# A nanobody interface with a PqqD family protein

The starting design is a 122-residue nanobody, modelled against a PqqD family protein from Gammaproteobacteria incertae sedis. All structures and changes in binding described here are computational predictions, with no measurement to confirm them.

Target sequence, possibly a single domain: MKMDLDKTKYFFRIVPFNAEGEQISVIDVLENFSANELDAWLGTVVALADGQHTVQELFDHLGGHYEAGPPESFETTLGSVFDRLLEAEVIRLGDEQVELPEYLAVPFNLQERETAIESMVSDGYITQEHLTKH

Starting nanobody: QVQLQESGGGLVQAGGSLRLSCAASGTISSIQFAGWYRQAPGKERELVASIFRNRKTKYADSVKGRFTISRDNAKNTVYLQMNSLKPEDTAVYYCAVLPRESSLSYADLIYWGQGTQVTVSS

Both chains are numbered sequentially, without an antibody numbering scheme. The binder's Phe33, Phe52, Leu98, Ile110 and Trp112 surround a hydrophobic patch formed by target Val106, Pro107 and Leu110. Nearby, binder Arg53 and Arg100 form salt bridges with target Glu99. CDR3 extends to a second surface, where binder Leu104 and Tyr106 meet target Thr44, Leu48, His53 and His61.

Each round is compared with the parent sequence, the best design up to that point.

## Contacts along CDR2 and CDR3

Round 1 makes the CDR2 substitution Lys58→Asn, which scores above the parent sequence. Lysine only rests against target Thr115, whereas asparagine hydrogen-bonds to it and also contacts target Glu112. The short amide seems a better fit for this polar spot, and it is carried forward.

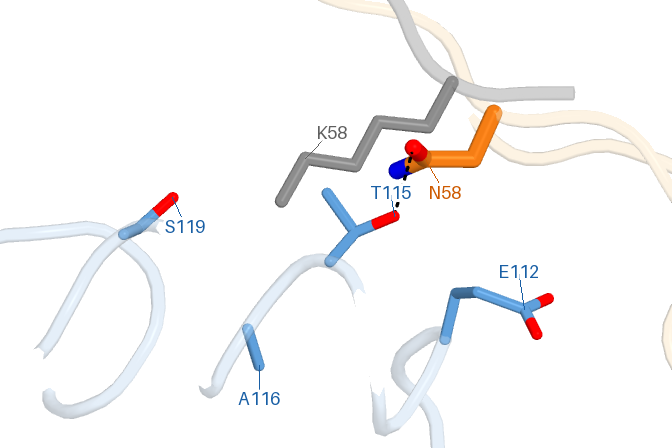
Lys58→Asn near target Glu112 and Thr115, with the old side chain gray, the new one orange and target residues blue. Each close-up shows one of several predicted models, with close polar atoms joined by dashes; the discussion ignores those that don't recur across predictions.

In round 2, Ser102→Pro in CDR3 scores higher and is retained. Serine grazes target Leu48, Asp50 and His53, and proline only His53, so contacts do not explain the gain. Proline restricts the backbone and may help hold the loop in a suitable shape.

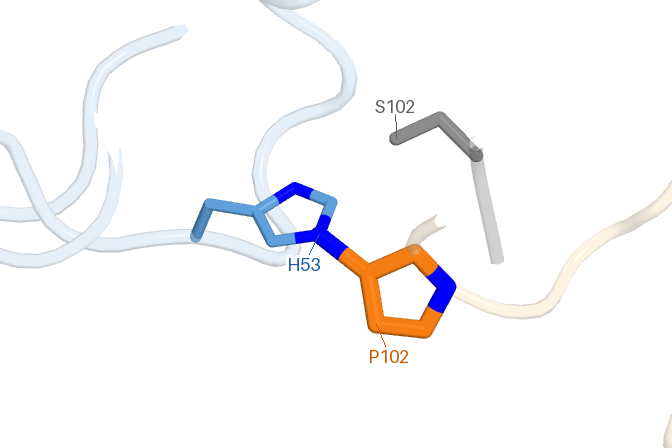
Ser102→Pro beside target His53, with the old binder laid onto the new pose.

Round 3 tries Phe52→Ala in CDR2 and scores far below the parent sequence. The ring lies against target Glu102, Val106 and Gln111, while alanine just brushes Glu102. A methyl group probably leaves too much of this surface uncovered, so Phe52 stays.

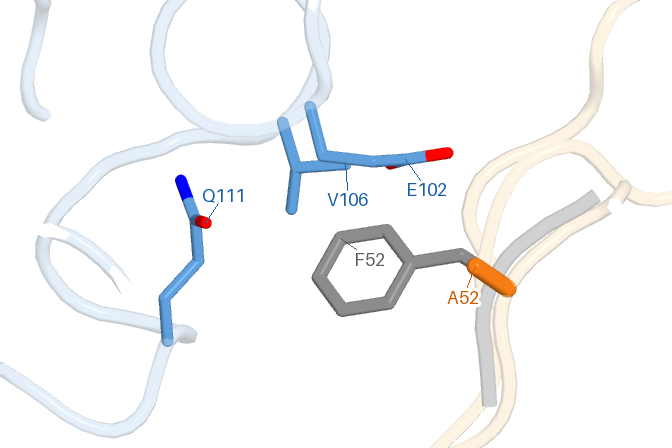
Phe52→Ala with target Glu102, Val106 and Gln111.

With Arg100→Leu in CDR3, round 4 also scores lower. Arginine offers a hydrogen bond to target Gln52 and a salt bridge to target Glu99. Leucine can form neither and finds no lasting contact, which likely explains the drop. Arg100 is kept.

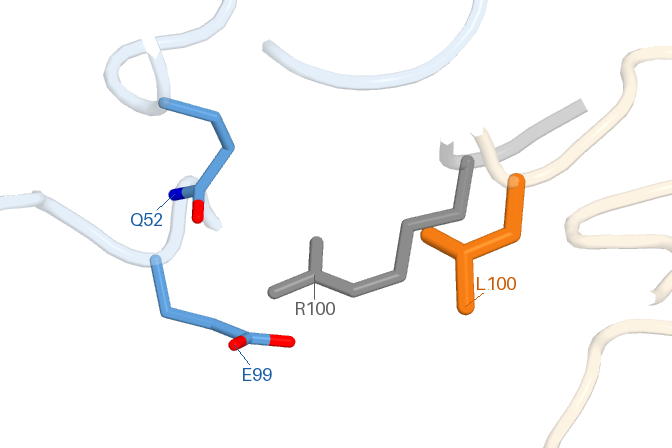
Arg100→Leu with target Gln52 and Glu99.

Round 5, Asn54→Leu in CDR2, scores level with the parent sequence and is not adopted. Asparagine's hydrogen bond to target Glu102 disappears, and leucine makes no stable contact. That bond may be worth little, or new contacts from binder Tyr37, Phe52 and Arg53 may offset it.

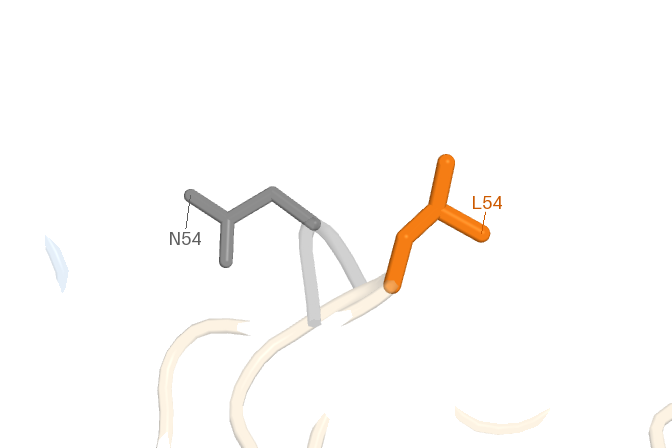
Asn54→Leu, with the old binder laid onto the new pose and no target residue near enough to draw.

## The acidic site and the hydrophobic surfaces

Round 6 introduces Gln32→Arg in CDR1, and the design scores above its parent. Glutamine only skims target Ala105 and Val106. Arginine forms salt bridges with target Glu99 and Glu102 and hydrogen-bonds to the backbone of target Leu100. Its long, positively charged side chain appears well matched to this acidic site, even though binder Arg53 gives up its bridge to Glu99. Arg32 joins the parent sequence.

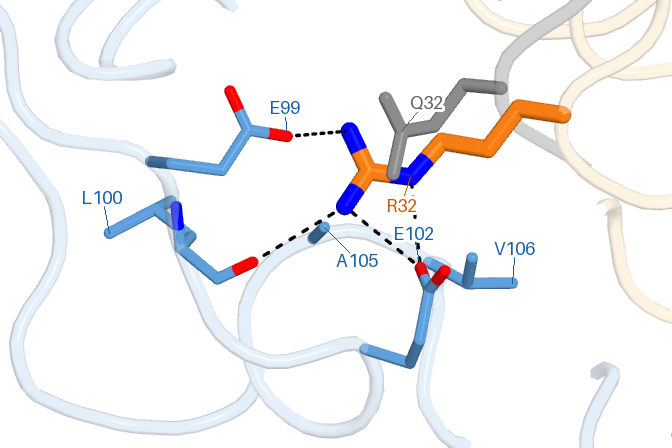
Gln32→Arg with target Glu99, Leu100 and Glu102.

Leu104→Tyr, the CDR3 substitution of round 7, scores below the parent sequence. Both residues touch target His53 and His61 and make a backbone hydrogen bond to His61, but tyrosine loses leucine's contacts with target Glu57 and Leu58. The hydroxyl-tipped ring may sit less comfortably here, and leucine remains.

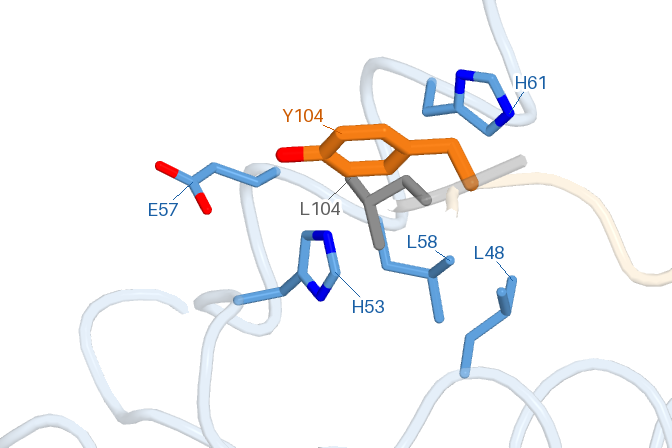
Leu104→Tyr among target His53, Glu57, Leu58 and His61.

Round 8 combines Ser30→Gly in CDR1 with Leu98→Val, Ser103→Thr and Tyr106→Ile in CDR3. The set scores above the parent sequence, and all four are carried forward.

Binder position 30 has no persistent contact before or after, and position 103 remains peripheral. Val98 touches the hydrophobic patch more lightly than leucine. Binder Tyr106 hydrogen-bonds to the backbone of target Gly21 and contacts target Glu22, Ile24 and Ala47, whereas isoleucine settles against the helix bearing target Thr44, Ala47 and Leu48. Binder Arg53 also regains its bridge to target Glu99. An aliphatic side chain plausibly suits that helix, but no single substitution can take the credit.

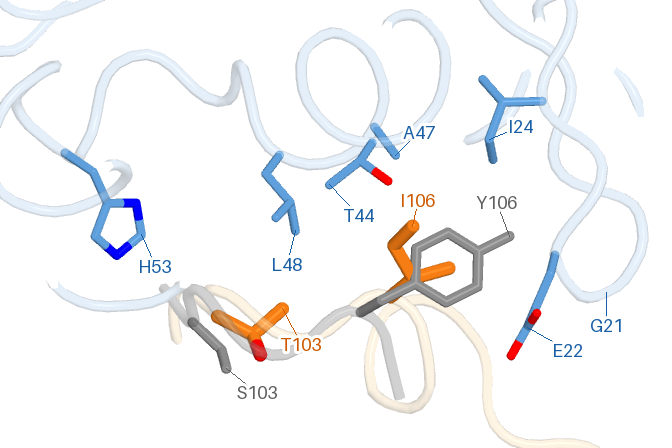
Tyr106→Ile and Ser103→Thr, with target residues including Thr44, Ala47, Leu48 and His53.

Round 9 brings together Phe33→Leu, Val98→Leu, Thr103→Ser and Ile110→Val, and scores far lower. Binder Leu33 keeps the ring's contact with target Val106 but loses target Leu110, and binder Val110 no longer reaches target Pro107. Leu98 presses more closely on the patch, while Ser103 stays marginal. Binder Arg32 and Arg53 also lose some of their interactions at the acidic site. Thinner coverage of the patch may contribute, though the four effects cannot be separated here. None is kept.

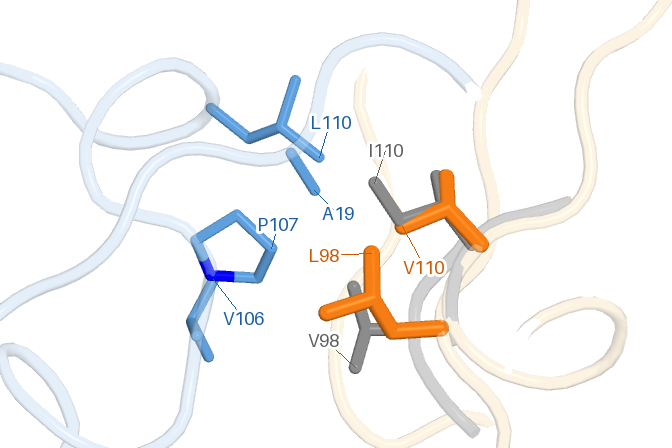
Ile110→Val and Val98→Leu near target Val106, Pro107 and Leu110.

In round 10, Phe33→Ser alone scores far below the parent sequence and is discarded. This CDR1 position again keeps target Val106 and loses target Leu110, and binder Ile110 loses its contact with that leucine too. The ring seems to support the packing around it in a way a small polar residue cannot. Its removal may therefore have contributed in round 9 as well.

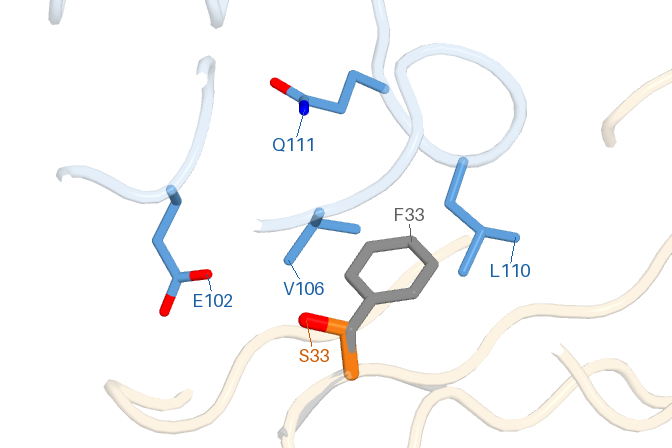
Phe33→Ser with target Glu102, Val106, Leu110 and Gln111.

Round 11 tests Arg53→Lys in CDR2, which scores about the same as the parent sequence. Arginine bridges target Glu99 and Glu102, and lysine only Glu99. One bridge may suffice while binder Arg32 engages both glutamates. The parent keeps Arg53.

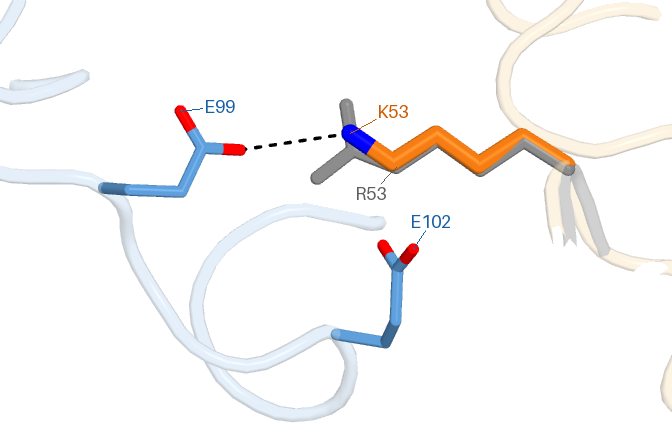
Arg53→Lys with target Glu99 and Glu102.

## CDR3 and its neighbouring loops

Leu104→Phe in round 12 scores on a par with the parent sequence and is not taken up. The ring preserves leucine's contacts and adds target Phe11, Leu48 and Leu58, yet the wider footprint brings no predicted gain in binding. Comparison with round 7 suggests that tyrosine's hydroxyl is more troublesome than its ring, although the two rounds have different parents.

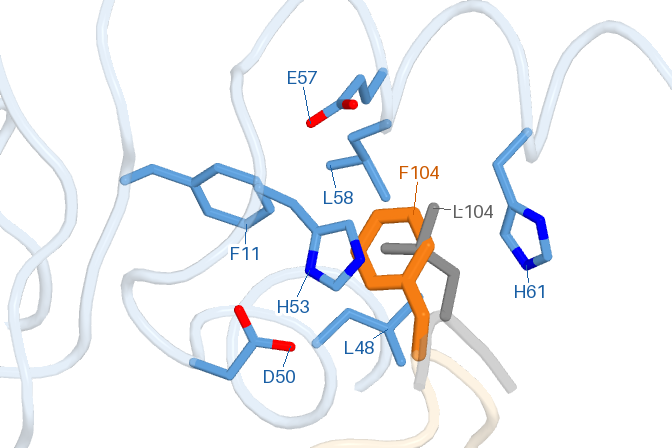
Leu104→Phe among target Phe11, Leu48, His53, Glu57, Leu58 and His61.

Round 13 makes Thr103→Ala and scores much like its parent. Either residue only grazes target Leu48, Asp50 and His53, so threonine's hydroxyl and branching appear to add little. Thr103 stays.

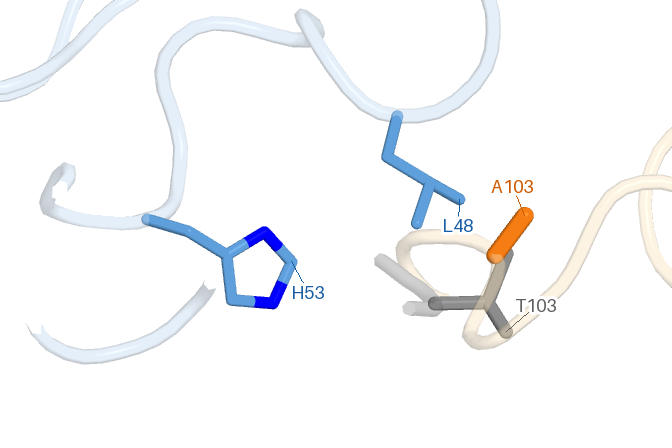
Thr103→Ala near target Leu48 and His53.

For Ile106→Val, in round 14, the score is again essentially unchanged. Valine loses target Ala47 but still covers target Thr44 and Leu48, suggesting that either branched aliphatic residue serves on this helix. The parent retains isoleucine.

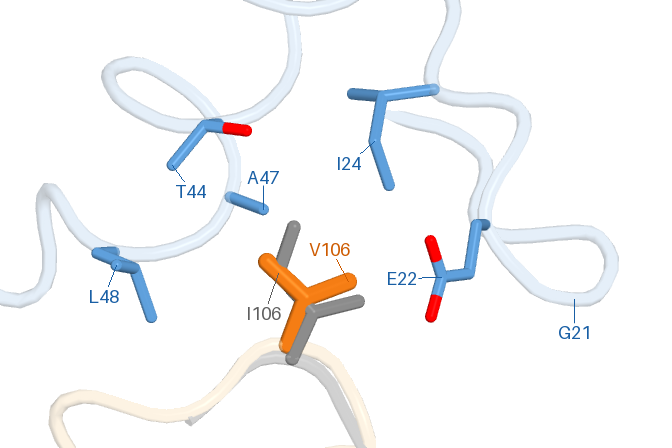
Ile106→Val near target Thr44, Ala47 and Leu48.

Round 15, Leu109→Thr, scores neither clearly above nor below the parent sequence. Leucine contacts target Ala47, while threonine contacts target Phe17 instead. This position seems able to take a smaller, more polar residue, but Leu109 is left in place.

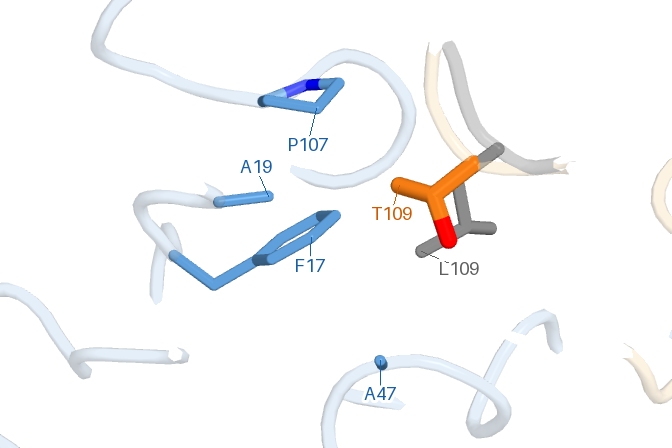
Leu109→Thr with target Phe17, Ala19, Ala47 and Pro107.

Ile110→Val on its own, in round 16, scores about even with the parent sequence and is not carried forward. Valine keeps target Leu110 and gives up target Pro107. That contact appears dispensable, so this substitution alone is unlikely to account for the drop in round 9.

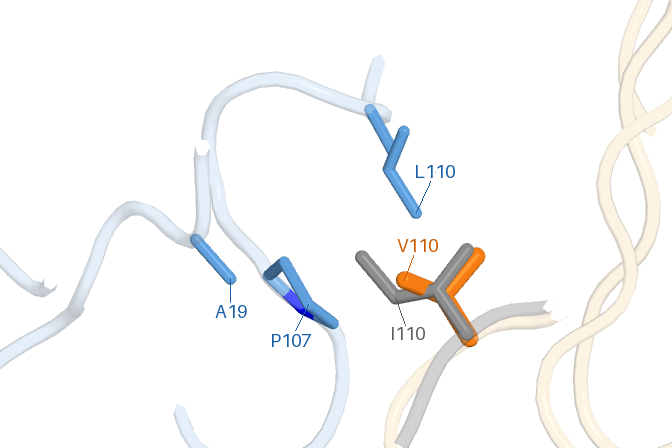
Ile110→Val with target Ala19, Pro107 and Leu110.

Round 17 applies Arg32→Asn, Arg53→Lys, Pro102→His and Leu104→His, which together score far below the parent sequence and are dropped. Asn32 loses both salt bridges and the hydrogen bond to the target backbone, and Lys53 bridges only target Glu99. Binder His102 loses proline's contact with target Gln52, while binder His104 holds target His61 but loses target His53 and Glu57. Since Lys53 alone makes little difference, the other three are the likelier causes, in unknown proportions.

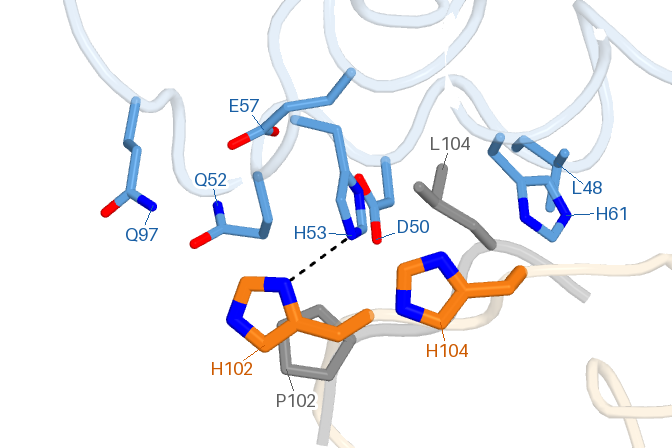
Leu104→His and Pro102→His near target Gln52, His53, Glu57 and His61.

## The assembled interface

The best design is the one from round 8, which scores far above the start. It carries Ser30→Gly, Gln32→Arg, Lys58→Asn, Leu98→Val, Ser102→Pro, Ser103→Thr and Tyr106→Ile, and its interface is predicted with confidence.

Final nanobody: QVQLQESGGGLVQAGGSLRLSCAASGTISGIRFAGWYRQAPGKERELVASIFRNRKTNYADSVKGRFTISRDNAKNTVYLQMNSLKPEDTAVYYCAVVPREPTLSIADLIYWGQGTQVTVSS

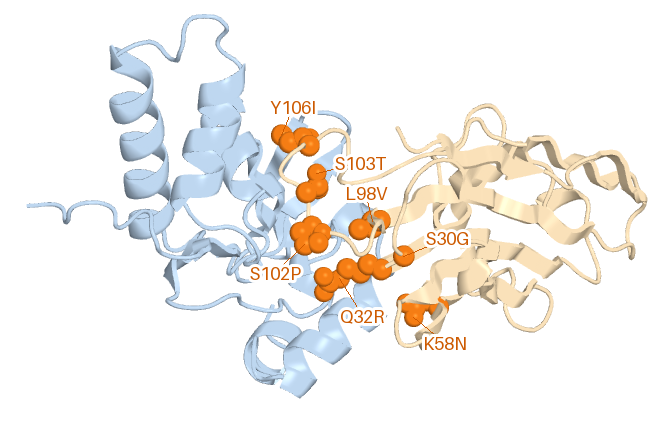
The final complex, with the target pale blue, the binder pale orange and side chains that differ from the start as orange spheres.

## What this target wants from a binder

The predictions favor large aromatic side chains at binder positions 33 and 52: Phe33 over target Val106 and Leu110, and Phe52 beside it against target Glu102 and Gln111. They also favor positive charge facing target Glu99 and Glu102, with arginine at binder position 32 and arginine or lysine at 53. Binder Arg100 is preferred to leucine where tested, although it is not among the final design's main contacts.

Elsewhere on the binder, the models prefer asparagine to lysine at 58 and proline to serine at 102. Position 104 suits leucine or phenylalanine, and positions 106 and 110 accept isoleucine or valine. Positions 54, 103 and 109 tolerate the single substitutions tried.

The predictions argue against shrinking either Phe33 or Phe52 to a small residue, removing positive charge from the acidic site, or placing tyrosine at binder position 104.